The target is a bacterial protein annotated as phosphoribosylglycinamide formyltransferase, possibly a single domain of it. The site spans a helix and loop near its N-terminus, together with the helices and tail at its C-terminus.

Target sequence: MTVLVERVRALALALPEATERVSHGTAAWFIGRAPQFASFDDHHHGADHVAVWLAAPPGRQADLVAQDPARFFAPPYVGGRGWLGVRLDADTDWDEVADLMADAWQTVARPAQRRRADPS

The binder is a 117-residue nanobody, which starts as: QLQLVESGGGLVQAGGSMRLSCAASGSIDFSFMGWHRQAPGKQRELVAAIINSWTLYDDSVKGRFTISRDNTKNTVYLQMNSLKVEDTAVYYCARRTAEDYEAKDYWGQGTQVTVSS

Backbone model:
Amino acid sequence: MTVLVERVRALALALPEATERVSHGTAAWFIGRAPQFASFDDHHHGADHVAVWLAAPPGRQADLVAQDPARFFAPPYVGGRGWLGVRLDADTDWDEVADLMADAWQTVARPAQRRRADPS
Amino acid sequence: QLQLVESGGGLVQAGGSMRLSCAASGSIDFSFMGWHRQAPGKQRELVAAIINSWTLYDDSVKGRFTISRDNTKNTVYLQMNSLKVEDTAVYYCARRTAEDYEAKDYWGQGTQVTVSS
């Protein structure tokens, strides 16, 4: 497992009620048991990249892919629902990933989960 | 090993302002930092939280409280304006990190805020 997955894990698990489990052979992050807000991508289907897939609010995927298609993409399976793929490497802006991760959590959180956003 | 030190609490009149500080013994980069409060006879509740530039506020404090951080001092602040008697509580700083594939929560000792009418 690369240093990249450890950075993603740290950001994801810092969010309220976040949990990790293996889904389709890779790390995936959920609020409690559901919903999922993030998934790690380690060369999915032989892709030439490492990435994180993040839930995103409407329009975010299209905007970011248009601005920087080298870093952002529509991931398989969930891209049609507006999820965002973020390619990761040694030059990754982890402040940006942290903000996008928190937005993913907020995008999928149920109203009760948002009200219970207590890191105790 | 865990050290979060709150300061800035005290007595203040309703309508007044107060700023709480929480100094951490290590880097707060990419930590989920939060302020919680516990009033007498009530459960501890989240007031505000911050990770990087992302913030979250309880509805009861939106527009009155502002959470911020200074990573160079490893310190998180809670600026409390337009204070109400209902804001009287012990305020706790909390740090949430990932360790060994699990989230870990660290708590300060708390600082009393008392709002008088």
């Amino acid at each position: 497992m690369t240093v990249l997955v450890e950075r993603v894990r740290a950001l994801a698990l810092a969010l309220p009620e976040a949990t990790e489990r293996v889904s389709h052979g890779t790390a995936a992050w959920f609020i409690g048991r559901a919903p999922q807000f993030a998934s790690f991508d380690d060369h999915h289907h032989g892709a030439d990249h490492v990435a994180v897939w993040l839930a995103a609010p409407p329009g975010r995927q299209a905007d970011l892919v248009a601005q920087d298609p080298a870093r952002f993409f529509a991931p398989p399976y969930v891209g049609g629902r507006g999820w965002l793929g973020v390619r990761l490497d040694a030059d990754t802006d982890w402040d940006e990933v942290a903000d996008l991760m928190a937005d993913a959590w907020q995008t999928v959180a149920r109203p009760a989960q948002r009200r219970r956003a207590d890191p105790s | 090993q865990l050290q979060l030190v709150e300061s800035g609490g005290g007595l203040v009149q309703a309508g007044g302002s107060m700023r709480l500080s929480c100094a951490a013994s290590g880097s707060i980069d990419f930590s989920f930092m939060g302020w919680h409060r516990q009033a007498p006879g009530k459960q501890r509740e989240l007031v505000a939280a911050i990770i990087n530039s992302w913030t979250l506020y309880d509805d009861s404090v939106k527009g009155r409280f502002t959470i911020s951080r200074d990573n160079t001092k490893n310190t998180v602040y809670l600026q409390m304006n337009s204070l109400k008697v209902e804001d009287t509580a012990v305020y706790y700083c909390a740090r949430r990190t990932a360790e060994d594939y699990e989230a870990k929560d660290y708590w300060g000792q708390g600082t009393q805020v008392t709002v008088s009418s």

All structures and binding outcomes here are computed rather than measured. Numbering is sequential along each chain and follows no antibody scheme. Each variant is built on and compared with the reference, the best design so far, and its swaps carry forward only if it ranks higher.

## Variant 1

What do R96H and A103Y do? Binder R96, in CDR3, touches target A14 and hydrogen-bonds to the P119 backbone, while binder A103 grazes target L13.

Prediction: The variant ranks far lower, with no reliable pose. Histidine may lack arginine's reach, but either swap could be responsible.

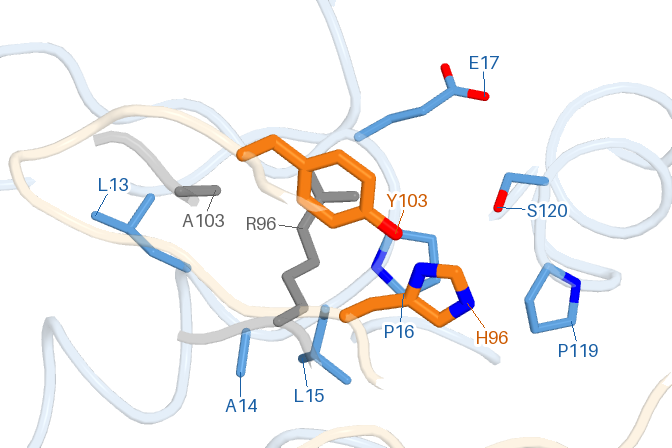
R96H and A103Y near target L13, A14 and P119, with old side chains gray, new ones orange and target residues blue. The close-ups each come from a single predicted structure, whose polar contacts are dashed; the text follows the consensus of the predictions, so the two can differ.

## Variant 2

How do I51F and N52S fare in CDR2? Binder I51 only brushes target A14, L15, D99 and A102, and binder N52 hydrogen-bonds to target D95 and D99.

Prediction: This pair ranks far higher and becomes the reference. F51 nestles against target L11, A14, L15 and A98, while S52 bonds to both aspartates. The ring probably fills a hydrophobic patch that isoleucine hardly reaches, though the swaps are not separated here.

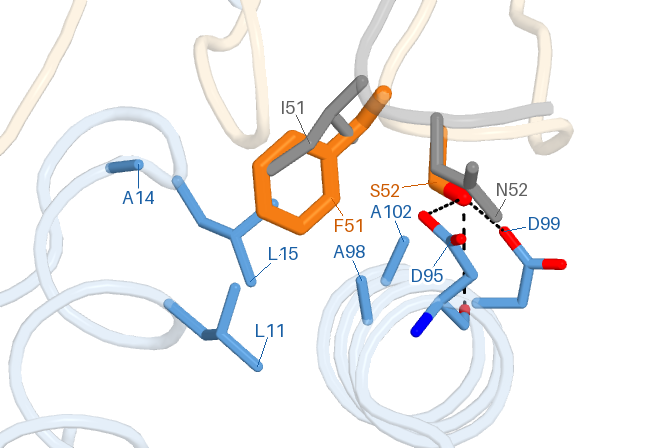
I51F and N52S beside target L11, L15, D95 and D99.

## Variant 3

What follows from F30Y, S52N, W54L and Y101G? Binder F30 touches target L11, W94, D95 and A98. Hydrogen bonds link S52 to target D95 and D99, W54 to target D99, D103 and Q106, and Y101 to target R9.

Prediction: It ranks higher, so all four swaps carry forward. Y30 keeps its packing and adds hydrogen bonds to target D95, and N52 still bonds to both aspartates. L54 touches target A102, while G101 makes little contact. The new bonds may help, but no single swap earns the credit.

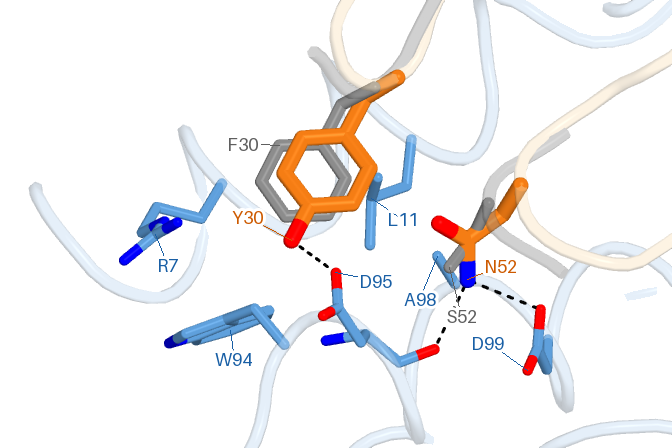
F30Y and S52N with target L11, W94, D95 and D99.

## Variant 4

Where do A94L and G101E place the design? Binder A94 grazes target P119, and G101 grazes target R9 and L13.

Prediction: The design ranks lower. E101 forms a salt bridge with target R9, but L94 has no stable contact, and binder F32 and R96 lose some packing. Those losses may outweigh the charge pairing.

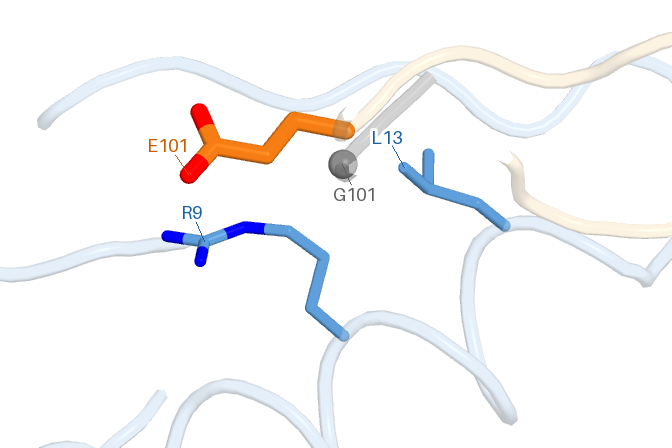
G101E beside target R9 and L13.

## Variant 5

What happens with Y30F, S53T, R96F and D105L? Binder Y30 bonds to target D95, S53 to target D99, and R96 to the target backbone at L13, L15 and A18. Binder D105 rests against target P119.

Prediction: With no dependable pose, the variant ranks far lower. Neither phenylalanine side chain can replace the old hydrogen bonds, which may contribute.

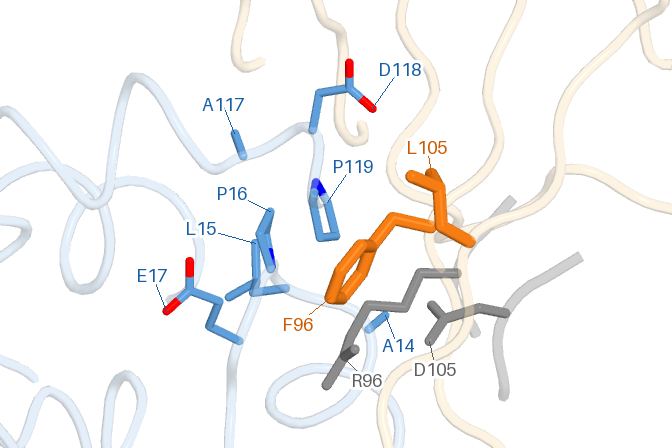
R96F and D105L near target A14, L15 and P119.

## Variant 6

How do N52S, T97S, G101Y and D105T compare? Binder N52 bonds to target D95 and D99, and D105 touches target P119. T97 skims target A14, as G101 does target R9 and L13.

Prediction: Together they rank far lower. S52 bonds to the target D99 backbone and Y101 meets target R9, while S97 and T105 make little or no contact. Binder R96, A98 and W107 lose packing, but the contacts do not clearly explain so large a fall.

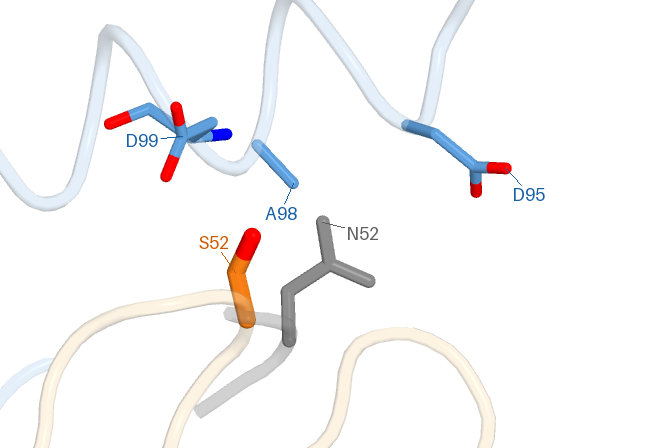
N52S beside target D95, A98 and D99.

## Variant 7

What is the effect of F51I and S53R? Binder F51 lies against target L15, A98 and A102, and S53 bonds to target D99.

Prediction: The pair ranks far lower, although R53 forms a salt bridge with target D99. I51 retains only target L15. Thinner hydrophobic packing, crowding at binder position 53, or both could be the cause.

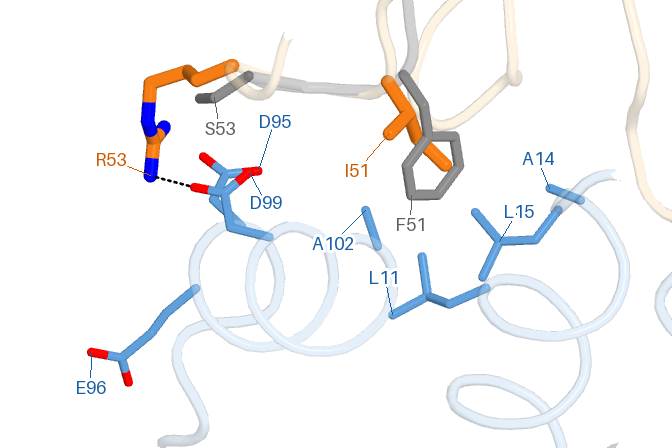
F51I and S53R near target L15, D99 and A102.

## Variant 8

What does D105G do alone? The binder's aspartate sits against target P119.

Prediction: Glycine ranks higher and joins the reference. It scarcely touches target P119, but binder R96 gains a hydrogen bond to that residue's backbone and contact with target L15. Binder L56 also meets target W105. Removing the side chain may give R96 room to settle.

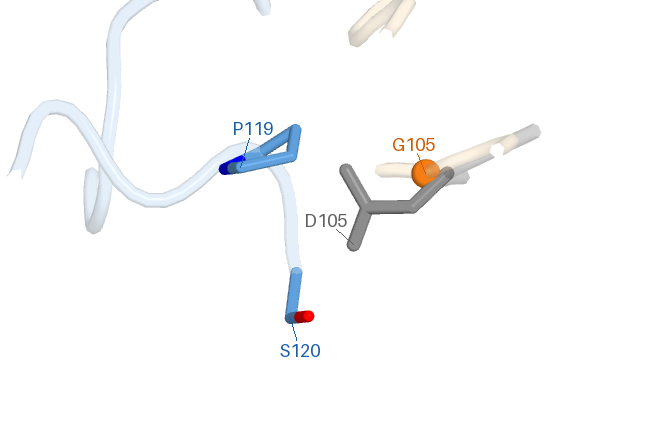
D105G beside target P119 and S120.

## Variant 9

How does the design respond to S53M and A103D? Binder S53 bonds to target D99 through backbone and side chain, while A103 brushes target L13.

Prediction: It ranks far lower, and its pose is uncertain. Losing the serine hydroxyl is a plausible cause, as is the added charge.

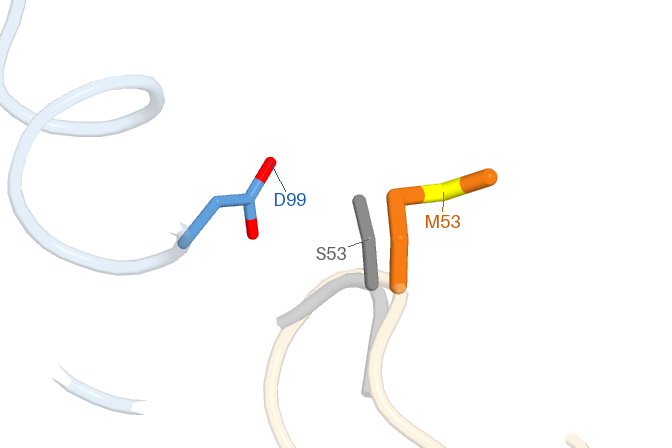
S53M near target D99, overlaid on the reference pose.

## Variant 10

What comes of F32I, S53H, L56Q and R96W? Binder F32 touches target L15, P16 and A117, and L56 touches target W105 and R114. S53 bonds to target D99, and R96 to the target backbone in the loop and tail.

Prediction: This combination ranks far lower and yields no trustworthy pose. So much of the interface changes that the cause cannot be assigned.

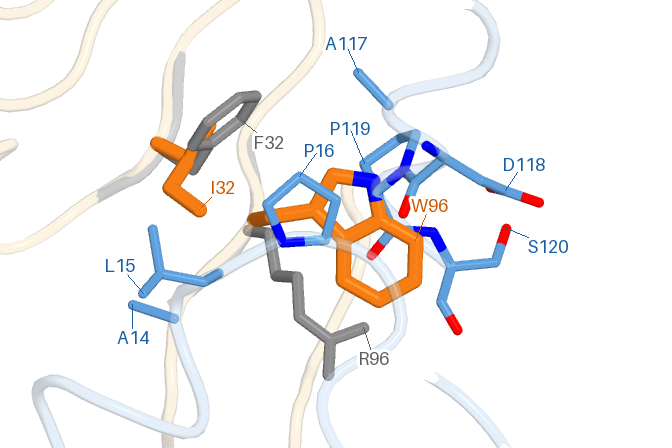
R96W and F32I near target L15, P16 and P119, overlaid on the reference pose.

## Variant 11

Where do R96Y and K104W land? Binder R96 bonds to the target backbone at L13, L15, A18, P119 and S120, while K104 grazes target P119.

Prediction: They rank far lower. Y96 touches target A14, L15 and P16 and bonds to the E17 backbone, while W104 finds no lasting contact. Tyrosine probably cannot replace arginine's network, although W104 may also matter.

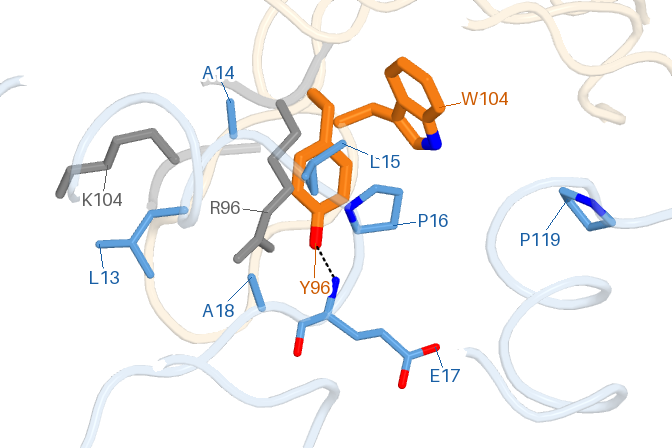
R96Y and K104W near target A14, P16, E17 and P119.

## Variant 12

What about Y30F with N52S? Binder Y30 bonds to target D95, and N52 to target D95 and D99.

Prediction: The rank is essentially unchanged, so the reference stays. The bonds to target D95 go, but F30 keeps the ring's packing and S52 still bonds to target D99. This suggests the lost bonds add little here.

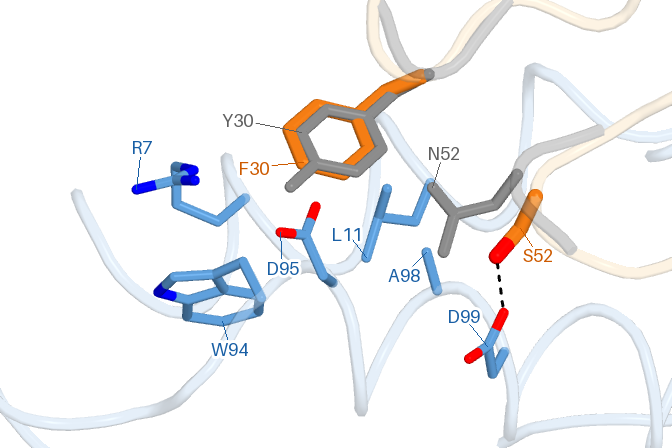
Y30F and N52S with target W94, D95 and D99.

## Variant 13

How does R96Y fare by itself? The binder's arginine links the target backbone around L15 to the tail at P119 and S120.

Prediction: This single swap ranks far lower. Y96 lies against target P16, A117, D118 and P119, but bonds only to the A117 backbone. Arginine's guanidinium group can donate hydrogen bonds to several carbonyls at once, which likely suits this site better than a ring with one hydroxyl.

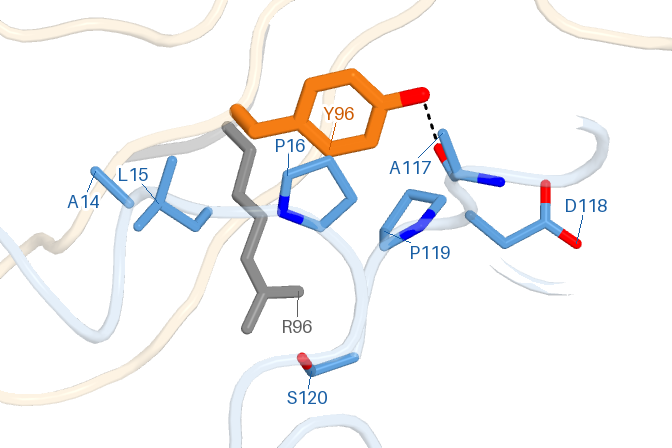
R96Y among target P16, A117, D118 and P119.

## Variant 14

What results from S53K and R96M? Binder S53 bonds to target D99, and R96 to the target's loop and tail.

Prediction: The variant ranks far lower and has no credible pose. Methionine offers length without arginine's hydrogen-bond donors, a likely cost, though lysine may share the blame.

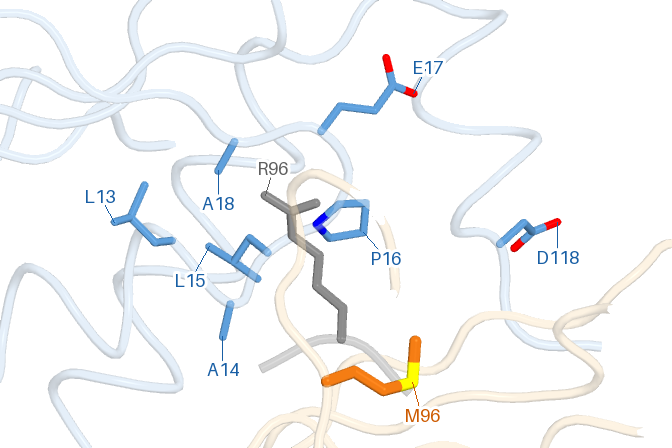
R96M near target L13, L15 and A18.

## Variant 15

How do Y30H, F51V, R96I and G101L perform? Binder Y30 and F51 cover the patch around target L11, L15 and A98. R96 bonds to the target backbone, and G101 skims target R9 and L13.

Prediction: The set ranks far lower, leaving the pose unresolved. Smaller side chains on the patch and the missing arginine could both contribute.

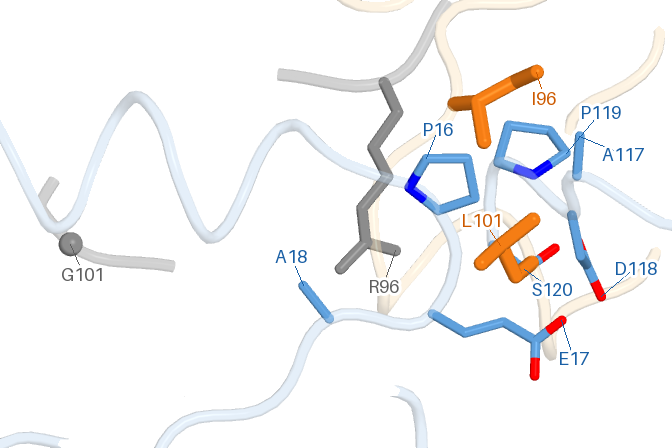
R96I and G101L with target P16, A18 and P119, overlaid on the reference pose.

## Variant 16

What does N52S do on its own? Binder N52 touches target A98 and bonds to target D99 and the D95 backbone.

Prediction: It ranks about level with the reference and is not kept. S52 touches target A98 and D99 and bonds to the latter, so either small polar residue appears adequate.

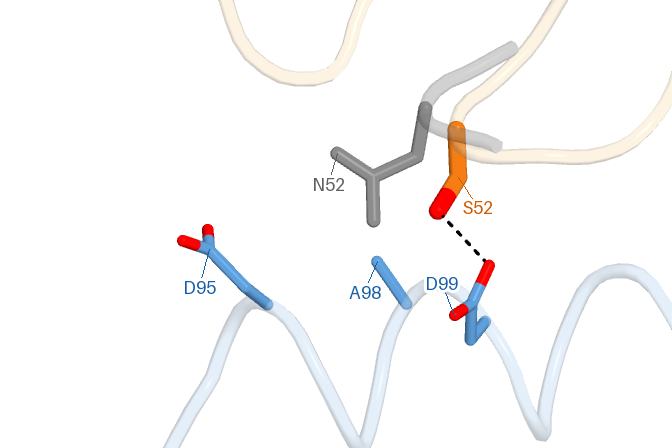
N52S with target D95, A98 and D99.

## Variant 17

What do Y30W, S53R, R96I and A98M bring? Binder Y30 bonds to target D95, S53 to target D99, and R96 to the target's loop and tail. Binder A98 touches target A10.

Prediction: This design ranks far lower, without a reliable pose. Losing R96 may be enough, though the three bulkier side chains could add to the cost.

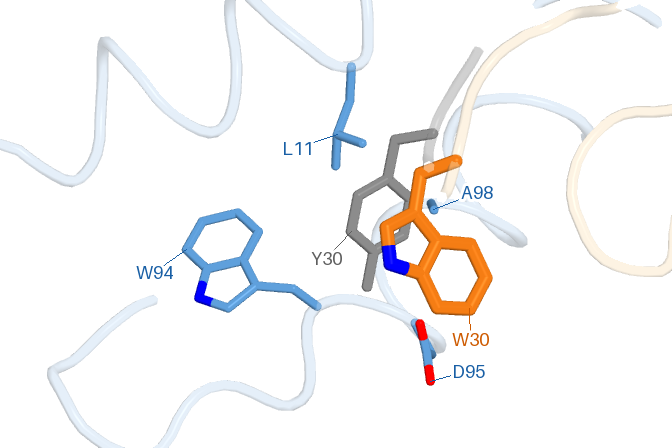
Y30W near target L11, W94, D95 and A98, overlaid on the reference pose.

## What the target wants

Variant 8 is the best design and ranks far higher than the start in predicted binding. It carries F30Y, I51F, W54L, Y101G and D105G.

Final sequence: QLQLVESGGGLVQAGGSMRLSCAASGSIDYSFMGWHRQAPGKQRELVAAIFNSLTLYDDSVKGRFTISRDNTKNTVYLQMNSLKVEDTAVYYCARRTAEDGEAKGYWGQGTQVTVSS

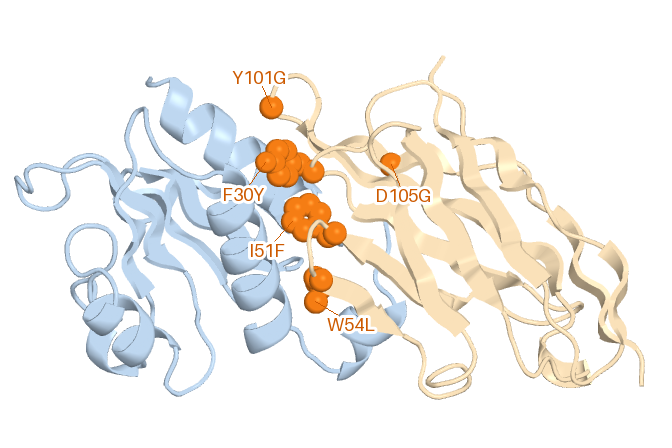
The final complex, with the target pale blue, the binder pale orange and side chains that differ from the start as orange spheres.

The predictions most clearly favor arginine at binder position 96, where it bridges the backbone of the target's loop and tail. Every variant without it ranks far lower, including one with no other swap. At binder position 105, they favor glycine over aspartate.

They also favor aromatic rings on the target's hydrophobic surface. Either tyrosine or phenylalanine serves at binder position 30, against target L11 and W94. Binder F51 covers target A14, L15, A98 and A102, though its benefit is never isolated. Binder F32, L54 and L56 extend the modelled packing.

Facing target D99, the favored binder residues are small and polar: asparagine or serine at 52, and serine at 53. Every larger residue tried at 53 belongs to a variant that ranks far lower, although always alongside other swaps. The predictions argue against replacing binder R96 and, more tentatively, against shrinking F51, enlarging S53 or trading packing for a salt bridge.